Variants of a minibinder designed against bacterial 5-hydroxyisourate hydrolase

The target was bacterial 5-hydroxyisourate hydrolase.

Target sequence: MTGLSTHVLDAVTGRPARGVRVTLLDATGSELASGTTDSDGRIAELAGSVLAAGRYQLVFDTGTWFSDNAIEGFYPEVIISFVADGTAGRLHIPLLLSPYAYSTYRGS

Starting binder sequence: GAFNFRKDAEEIFKQLEKLEKIVEKLEKELPEELLESDRFLYLYMGVDMVENFRRNAESVEKSPNAKKIVKFQQKILKRMNKFAEELQEILAQ

Predicted complex (target, then binder):
Amino acid sequence: MTGLSTHVLDAVTGRPARGVRVTLLDATGSELASGTTDSDGRIAELAGSVLAAGRYQLVFDTGTWFSDNAIEGFYPEVIISFVADGTAGRLHIPLLLSPYAYSTYRGS
Amino acid sequence: GAFNFRKDAEEIFKQLEKLEKIVEKLEKELPEELLESDRFLYLYMGVDMVENFRRNAESVEKSPNAKKIVKFQQKILKRMNKFAEELQEILAQ
């Protein structure tokens, strides 16, 4: 069974990005879950149940976060498309966010 | 002073090269709990972000946002150096 978590870091300050809304979409674009990053920049369990094998999108509302923090940023949102294979284990998909660049990877 | 993209980018590339070697060593040597730390996560993803800047530097130079982008890369590298030093100190005991 797969749990999904995320972690958003502000690349400029090196600190957690609190208050980023994150939405999980299935392959049809339907919302499966949403959450907001906590004071540590995390959503520990965005999906509370196992993700079936398939394609998904993780949508970060970075535009609102930039605006709330008085940052002129390039990304109204960041969308990370990924594949879940349906096996037991957690998926961790973090985001390192700066005004004009971001980075992600699949964490263990 | 006048913005000099090429000069600033060359310094960024030099710092990136140094940090890539440090991160590679840290990934091999840090205990698992530190590999999962915010500091190492920042370093790992930061190398990728600055490397993307390097690969796209010619396009960035032509951008109206070139100066801002360079300034943010410099801030990111400064933070990366701080975190790298902290993690290296932990390894050195």

Every structure and outcome below reflects a computed prediction of the interface, not a laboratory measurement.

Trial 1. The binder change M45R, in helix 3, was predicted to be very harmful relative to the starting design. M45 had rested against target P94, L95, L96, S103 and Y105, with its backbone hydrogen-bonded to S103. The arginine variant could not be placed reliably on the target, probably because this largely nonpolar patch offered little to compensate a buried charge.

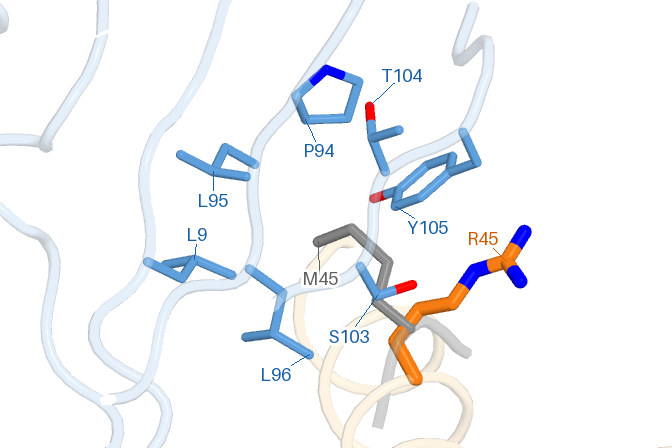
Binder change M45R near target L9, P94, L95, L96, S103 and Y105, with the old side chain in gray, the new one in orange and target residues in blue. In every panel, a dashed line is a polar contact in that particular model; the text goes by what most predictions agree on, which may be fewer bonds.

Trial 2. F83Y, in binder helix 4, was predicted to be harmless, with no gain over the starting design. Either ring only grazed target G14, so the added hydroxyl apparently had little to interact with. The change was not kept.

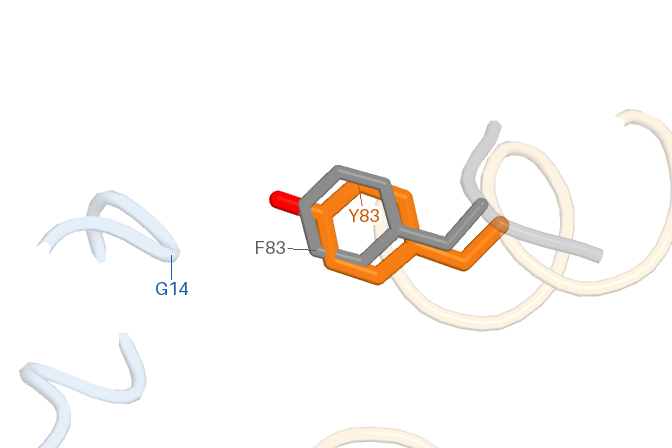
Binder change F83Y beside target G14.

Trial 3. Together, D48N in binder helix 3 and R79L in helix 4 were predicted to be harmless but no improvement, and neither was kept. Position 48 lost its hydrogen bond to target S103, while L79 gave up the arginine's bond to the target T13 backbone and lay against A11 and G14. Binder Y42 shifted its hydrogen bonding from target A11 to H7, and binder L41 lost target H7 and L9. Gains and losses may have balanced, but the two changes could not be judged separately.

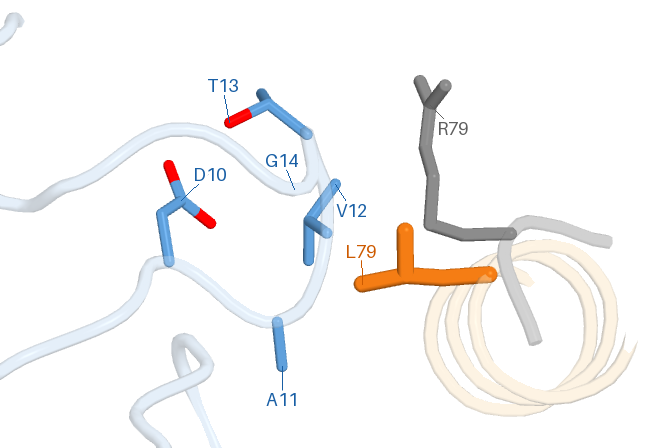
Binder change R79L with target D10 through G14.

Trial 4. The prediction for G46Q, in binder helix 3, was that it would be very harmful. G46 had made only marginal contact with target L96, and the glutamine variant had no dependable placement. Glycine may have left the clearance needed for this helix to sit close to the target.

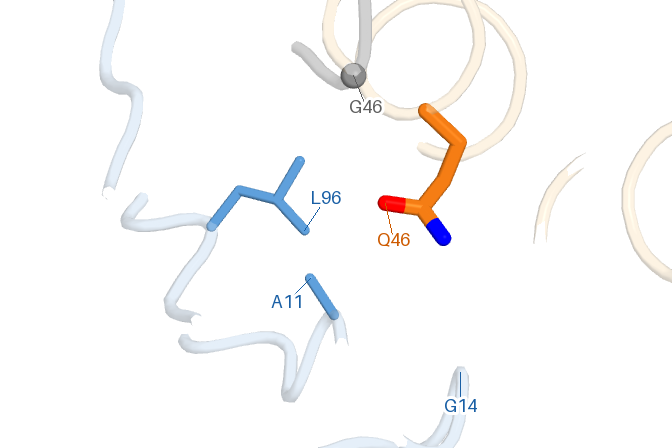
Binder change G46Q near target A11, G14 and L96.

Trial 5. Combining Y42S and M45R in binder helix 3 was predicted to be very harmful. Y42 had hydrogen-bonded to the target A11 backbone and contacted A11, G14 and L96, adjoining the patch covered by binder M45. No credible complex emerged. Because M45R alone had already done great harm, the effect of serine remained unknown.

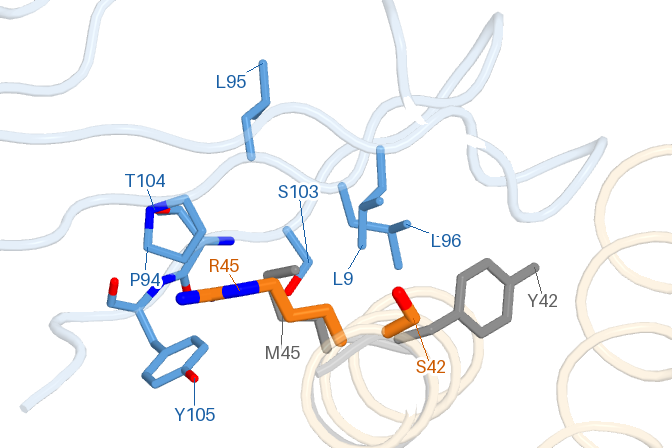
Binder changes M45R and Y42S, laid onto the earlier design's pose, with target L9, P94 through L96 and S103 through Y105.

Trial 6. F72N, in binder helix 4, was predicted to be harmless. The phenylalanine had spanned target V12, P99 and Y100, whereas the smaller, polar asparagine reached only P99. The ring's wider coverage thus seemed dispensable, although removing it brought no benefit. The starting design remained the running best.

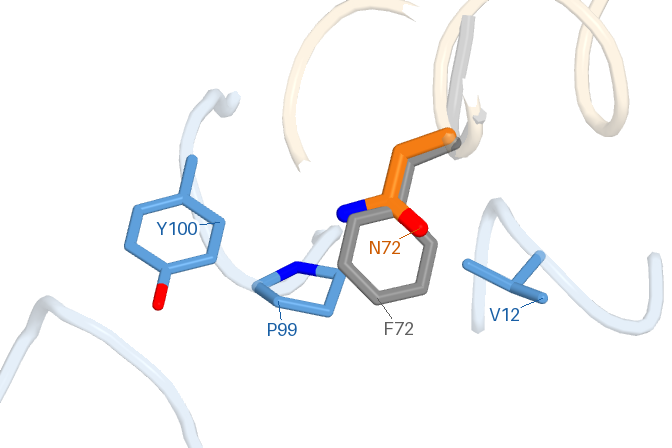
Binder change F72N with target V12, P99 and Y100.

Trial 7. Y42V, in binder helix 3, was predicted to be helpful, and this variant became the running best. Valine gave up target A11 and L96, including the hydrogen bond, but retained G14 and reached L9. Binder D38 also came against target L9, while binder L41 lost target H7 and P94. A compact nonpolar side chain may have fitted beside the target leucine better than the bulky tyrosine.

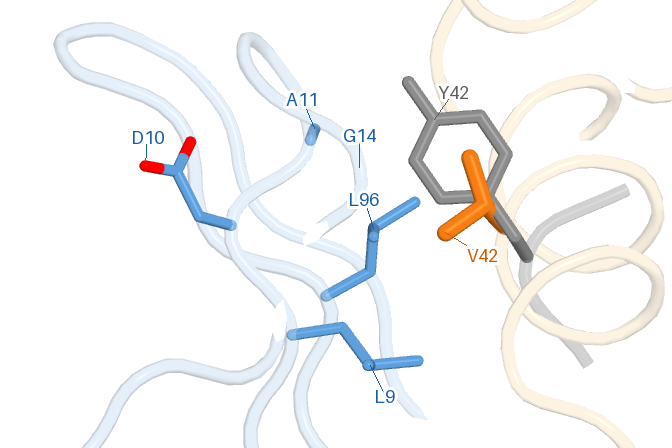
Binder change Y42V near target L9, D10, A11, G14 and L96.

Trial 8. One residue away, L41P was predicted to be very harmful. In the running best, binder L41 had leaned on target L9, and with proline no trustworthy arrangement of the two proteins was found. Proline lacks both leucine's reach and the backbone NH used in helical hydrogen bonding, so lost packing, distortion of helix 3 or both could have been responsible.

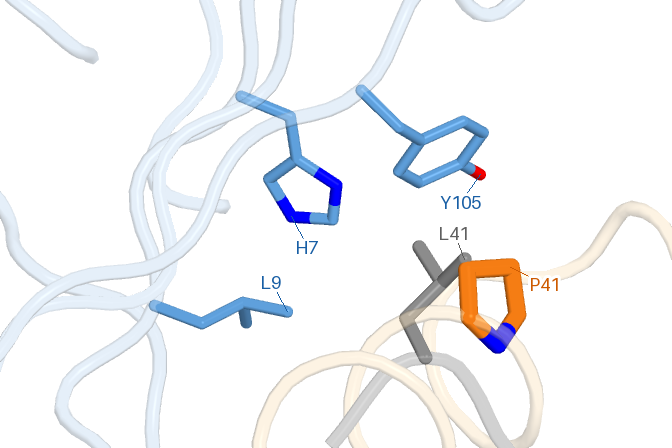
Binder change L41P, laid onto the earlier design's pose, with target H7, L9 and Y105.

Trial 9. D48P, further along binder helix 3, was predicted to be helpful and was carried forward. The aspartate had hydrogen-bonded to target S103, which proline merely brushed, so the contacts did not explain the gain. That bond had also disappeared without net harm in trial 3, suggesting that it contributed little.

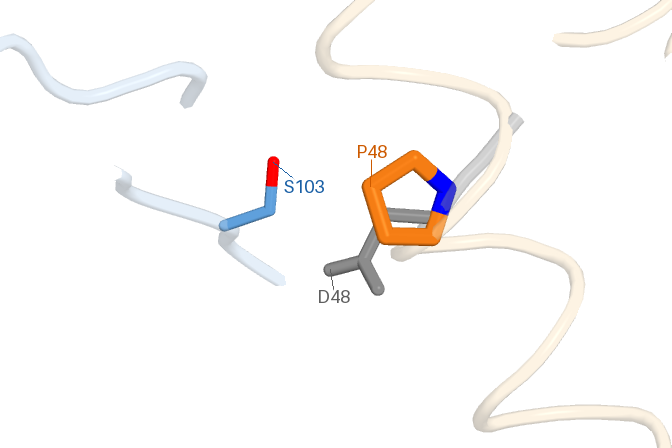
Binder change D48P beside target S103.

Trial 10. In binder helix 4, R79F was predicted to be very harmful. R79 had lain along target T13 and G14 and hydrogen-bonded to the T13 backbone, but the variant's position on the target was uncertain. Leucine had been tolerated without that bond in trial 3, albeit in another background, so the rigid bulk of the ring was a likelier cause than the missing bond alone.

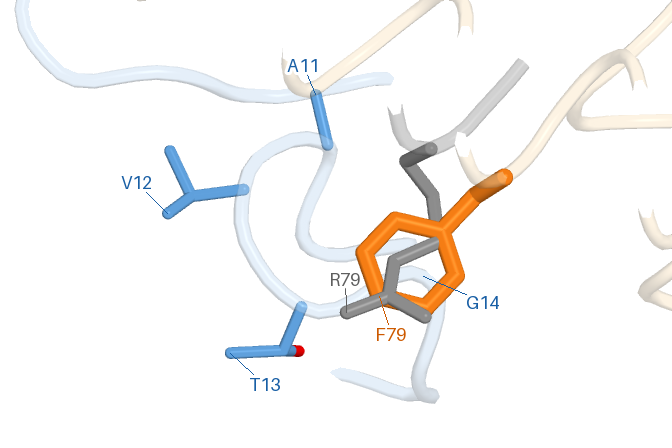
Binder change R79F with target A11 through G14.

Trial 11. I76E, a turn earlier in binder helix 4, was predicted to be very harmful. The isoleucine had fitted against target A11 and S98, and the glutamate variant yielded no reliable complex. Stripping water from a carboxylate to seat it beside the target alanine was probably too costly.

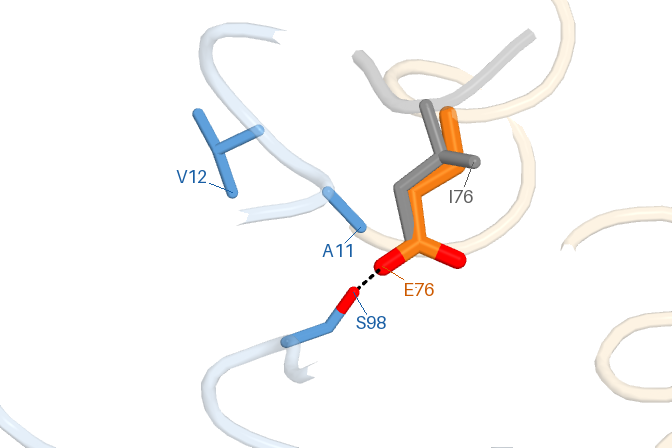
Binder change I76E near target A11, V12 and S98.

Trial 12. N65D, in a binder loop, was predicted to be helpful and joined Y42V and D48P in the running best. Both side chains rested against target Y100. The change added a negative charge while nearly preserving shape, and the unaltered contact left the benefit unexplained.

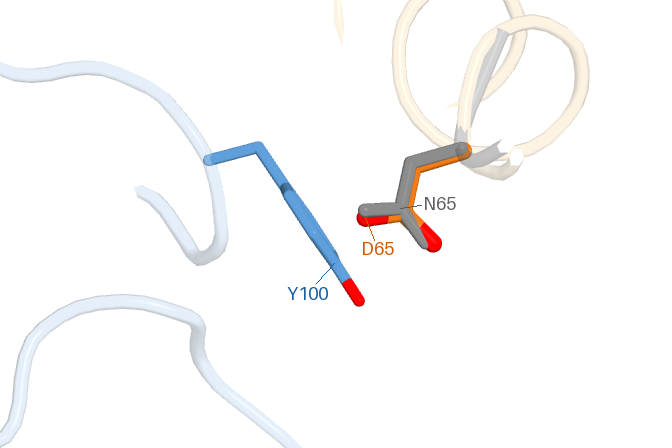
Binder change N65D beside target Y100.

Trial 13. I76L, in binder helix 4, was predicted to be very harmful. Where isoleucine had met target A11 and S98, leucine only skimmed A11. Binder V42, M49 and K75 also lost target L9, A11 and V12, respectively, although M49 gained target S98. Since the two isomers are alike in size and hydrophobicity, isoleucine's branching near the backbone appeared to matter for seating the wider interface.

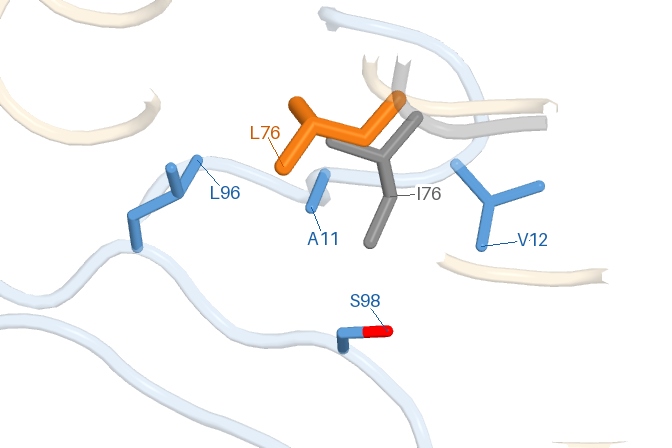
Binder change I76L with target A11, V12, L96 and S98.

Trial 14. For M49S, in binder helix 3, the predicted effect was very harmful. Methionine had reached among target A11, L96, A101, Y102 and S103. Serine made only glancing contact with A101, Y102 and S103, and binder V42 lost target L9. The short polar side chain presumably left empty a space that the long, flexible methionine had filled.

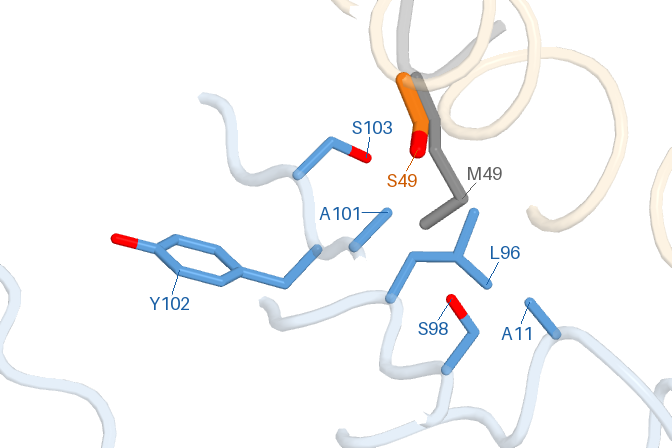
Binder change M49S near target A11, L96, S98 and A101 through S103.

Trial 15. D65V in the binder loop and R79T in helix 4 were jointly predicted to be helpful, and both entered the running best. V65 stayed against target Y100. T79 hydrogen-bonded to the target V12 backbone, replacing the arginine's contacts with T13 and G14, and target V12 now met binder I76 instead of F72. A nonpolar partner for the tyrosine ring or a shorter hydrogen bond donor could have helped, but neither change was tested alone.

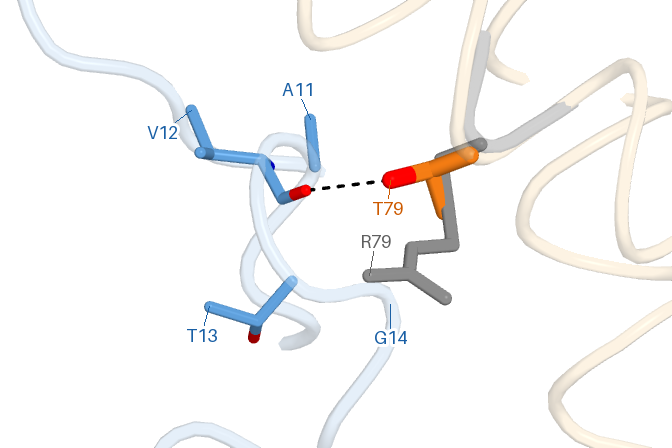
Binder change R79T with target A11 through G14.

Trial 16. F72I, in binder helix 4, was predicted to be harmless, but offered no advantage and was not kept. Isoleucine preserved the contacts with target P99 and Y100. Elsewhere, binder M45 gained target T104 and binder V65 lost target Y100. Together with F72N, this suggested that position 72 did not require an aromatic ring.

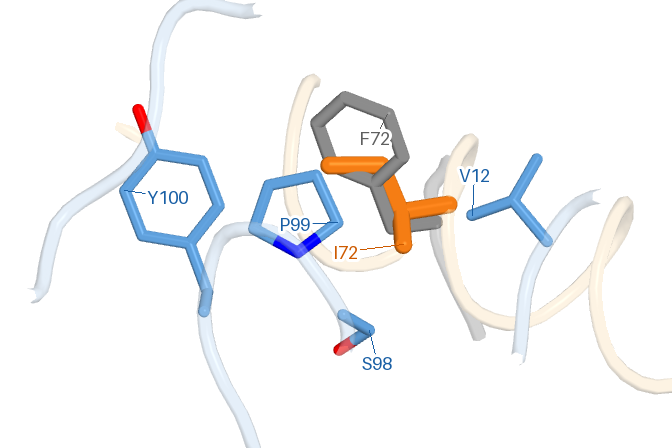
Binder change F72I near target V12, S98, P99 and Y100.

Trial 17. T79I, in binder helix 4, was predicted to be harmful. Isoleucine lay against target T13 but could not form threonine's hydrogen bond to the V12 backbone, and target V12 switched from binder I76 back to F72. Both side chains branch near the backbone, so in this background the loss probably reflected the missing hydroxyl or the added bulk.

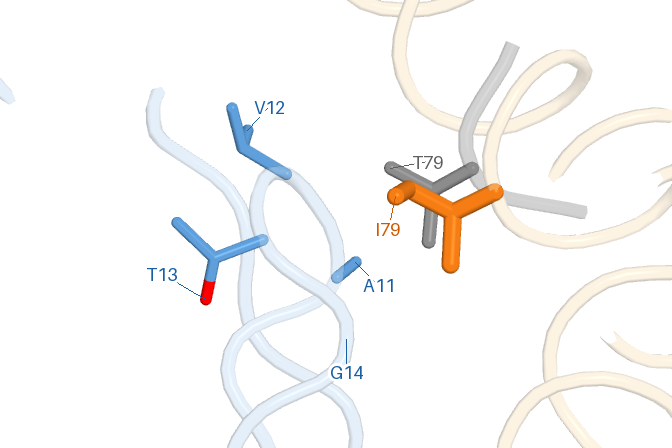
Binder change T79I with target A11 through G14.

The best design overall was that of trial 15, which differed from the start by Y42V, D48P, N65V and R79T. It was predicted to be far better than the starting design, and its interface was modelled with confidence.

Final binder sequence: GAFNFRKDAEEIFKQLEKLEKIVEKLEKELPEELLESDRFLVLYMGVPMVENFRRNAESVEKSPVAKKIVKFQQKILKTMNKFAEELQEILAQ

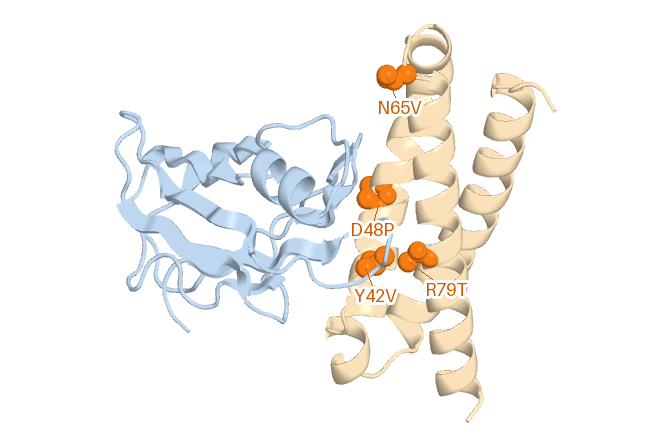
The whole final complex, with the target in pale blue, the binder in pale orange and side chains that differ from the start as orange spheres.

Against this target, the predictions favored a closely fitted, mostly nonpolar face on binder helices 3 and 4. It was carried by M45 on target P94 through L96, S103 and Y105, by M49 between target A11, L96 and A101 through S103, and by I76 against target A11 and V12. Long nonpolar side chains suited positions 45 and 49, while position 76 favored isoleucine even over leucine. Around these, the preferred binder residues were leucine at 41 and valine at 42 against target L9, glycine at 46, proline at 48, and threonine at 79 to bond with the target backbone. Beside target Y100, binder position 65 did better with aspartate than asparagine, and better again with valine when paired with T79. Binder positions 72 and 83 tolerated the changes tried.

The predictions argued against charge at binder positions 45 and 76, a short polar residue at 49, proline at 41, a side chain as large as glutamine at 46, and phenylalanine or, less severely, isoleucine at 79. They did not favor preserving every hydrogen bond, since the helpful changes at 42 and 48 each gave one up.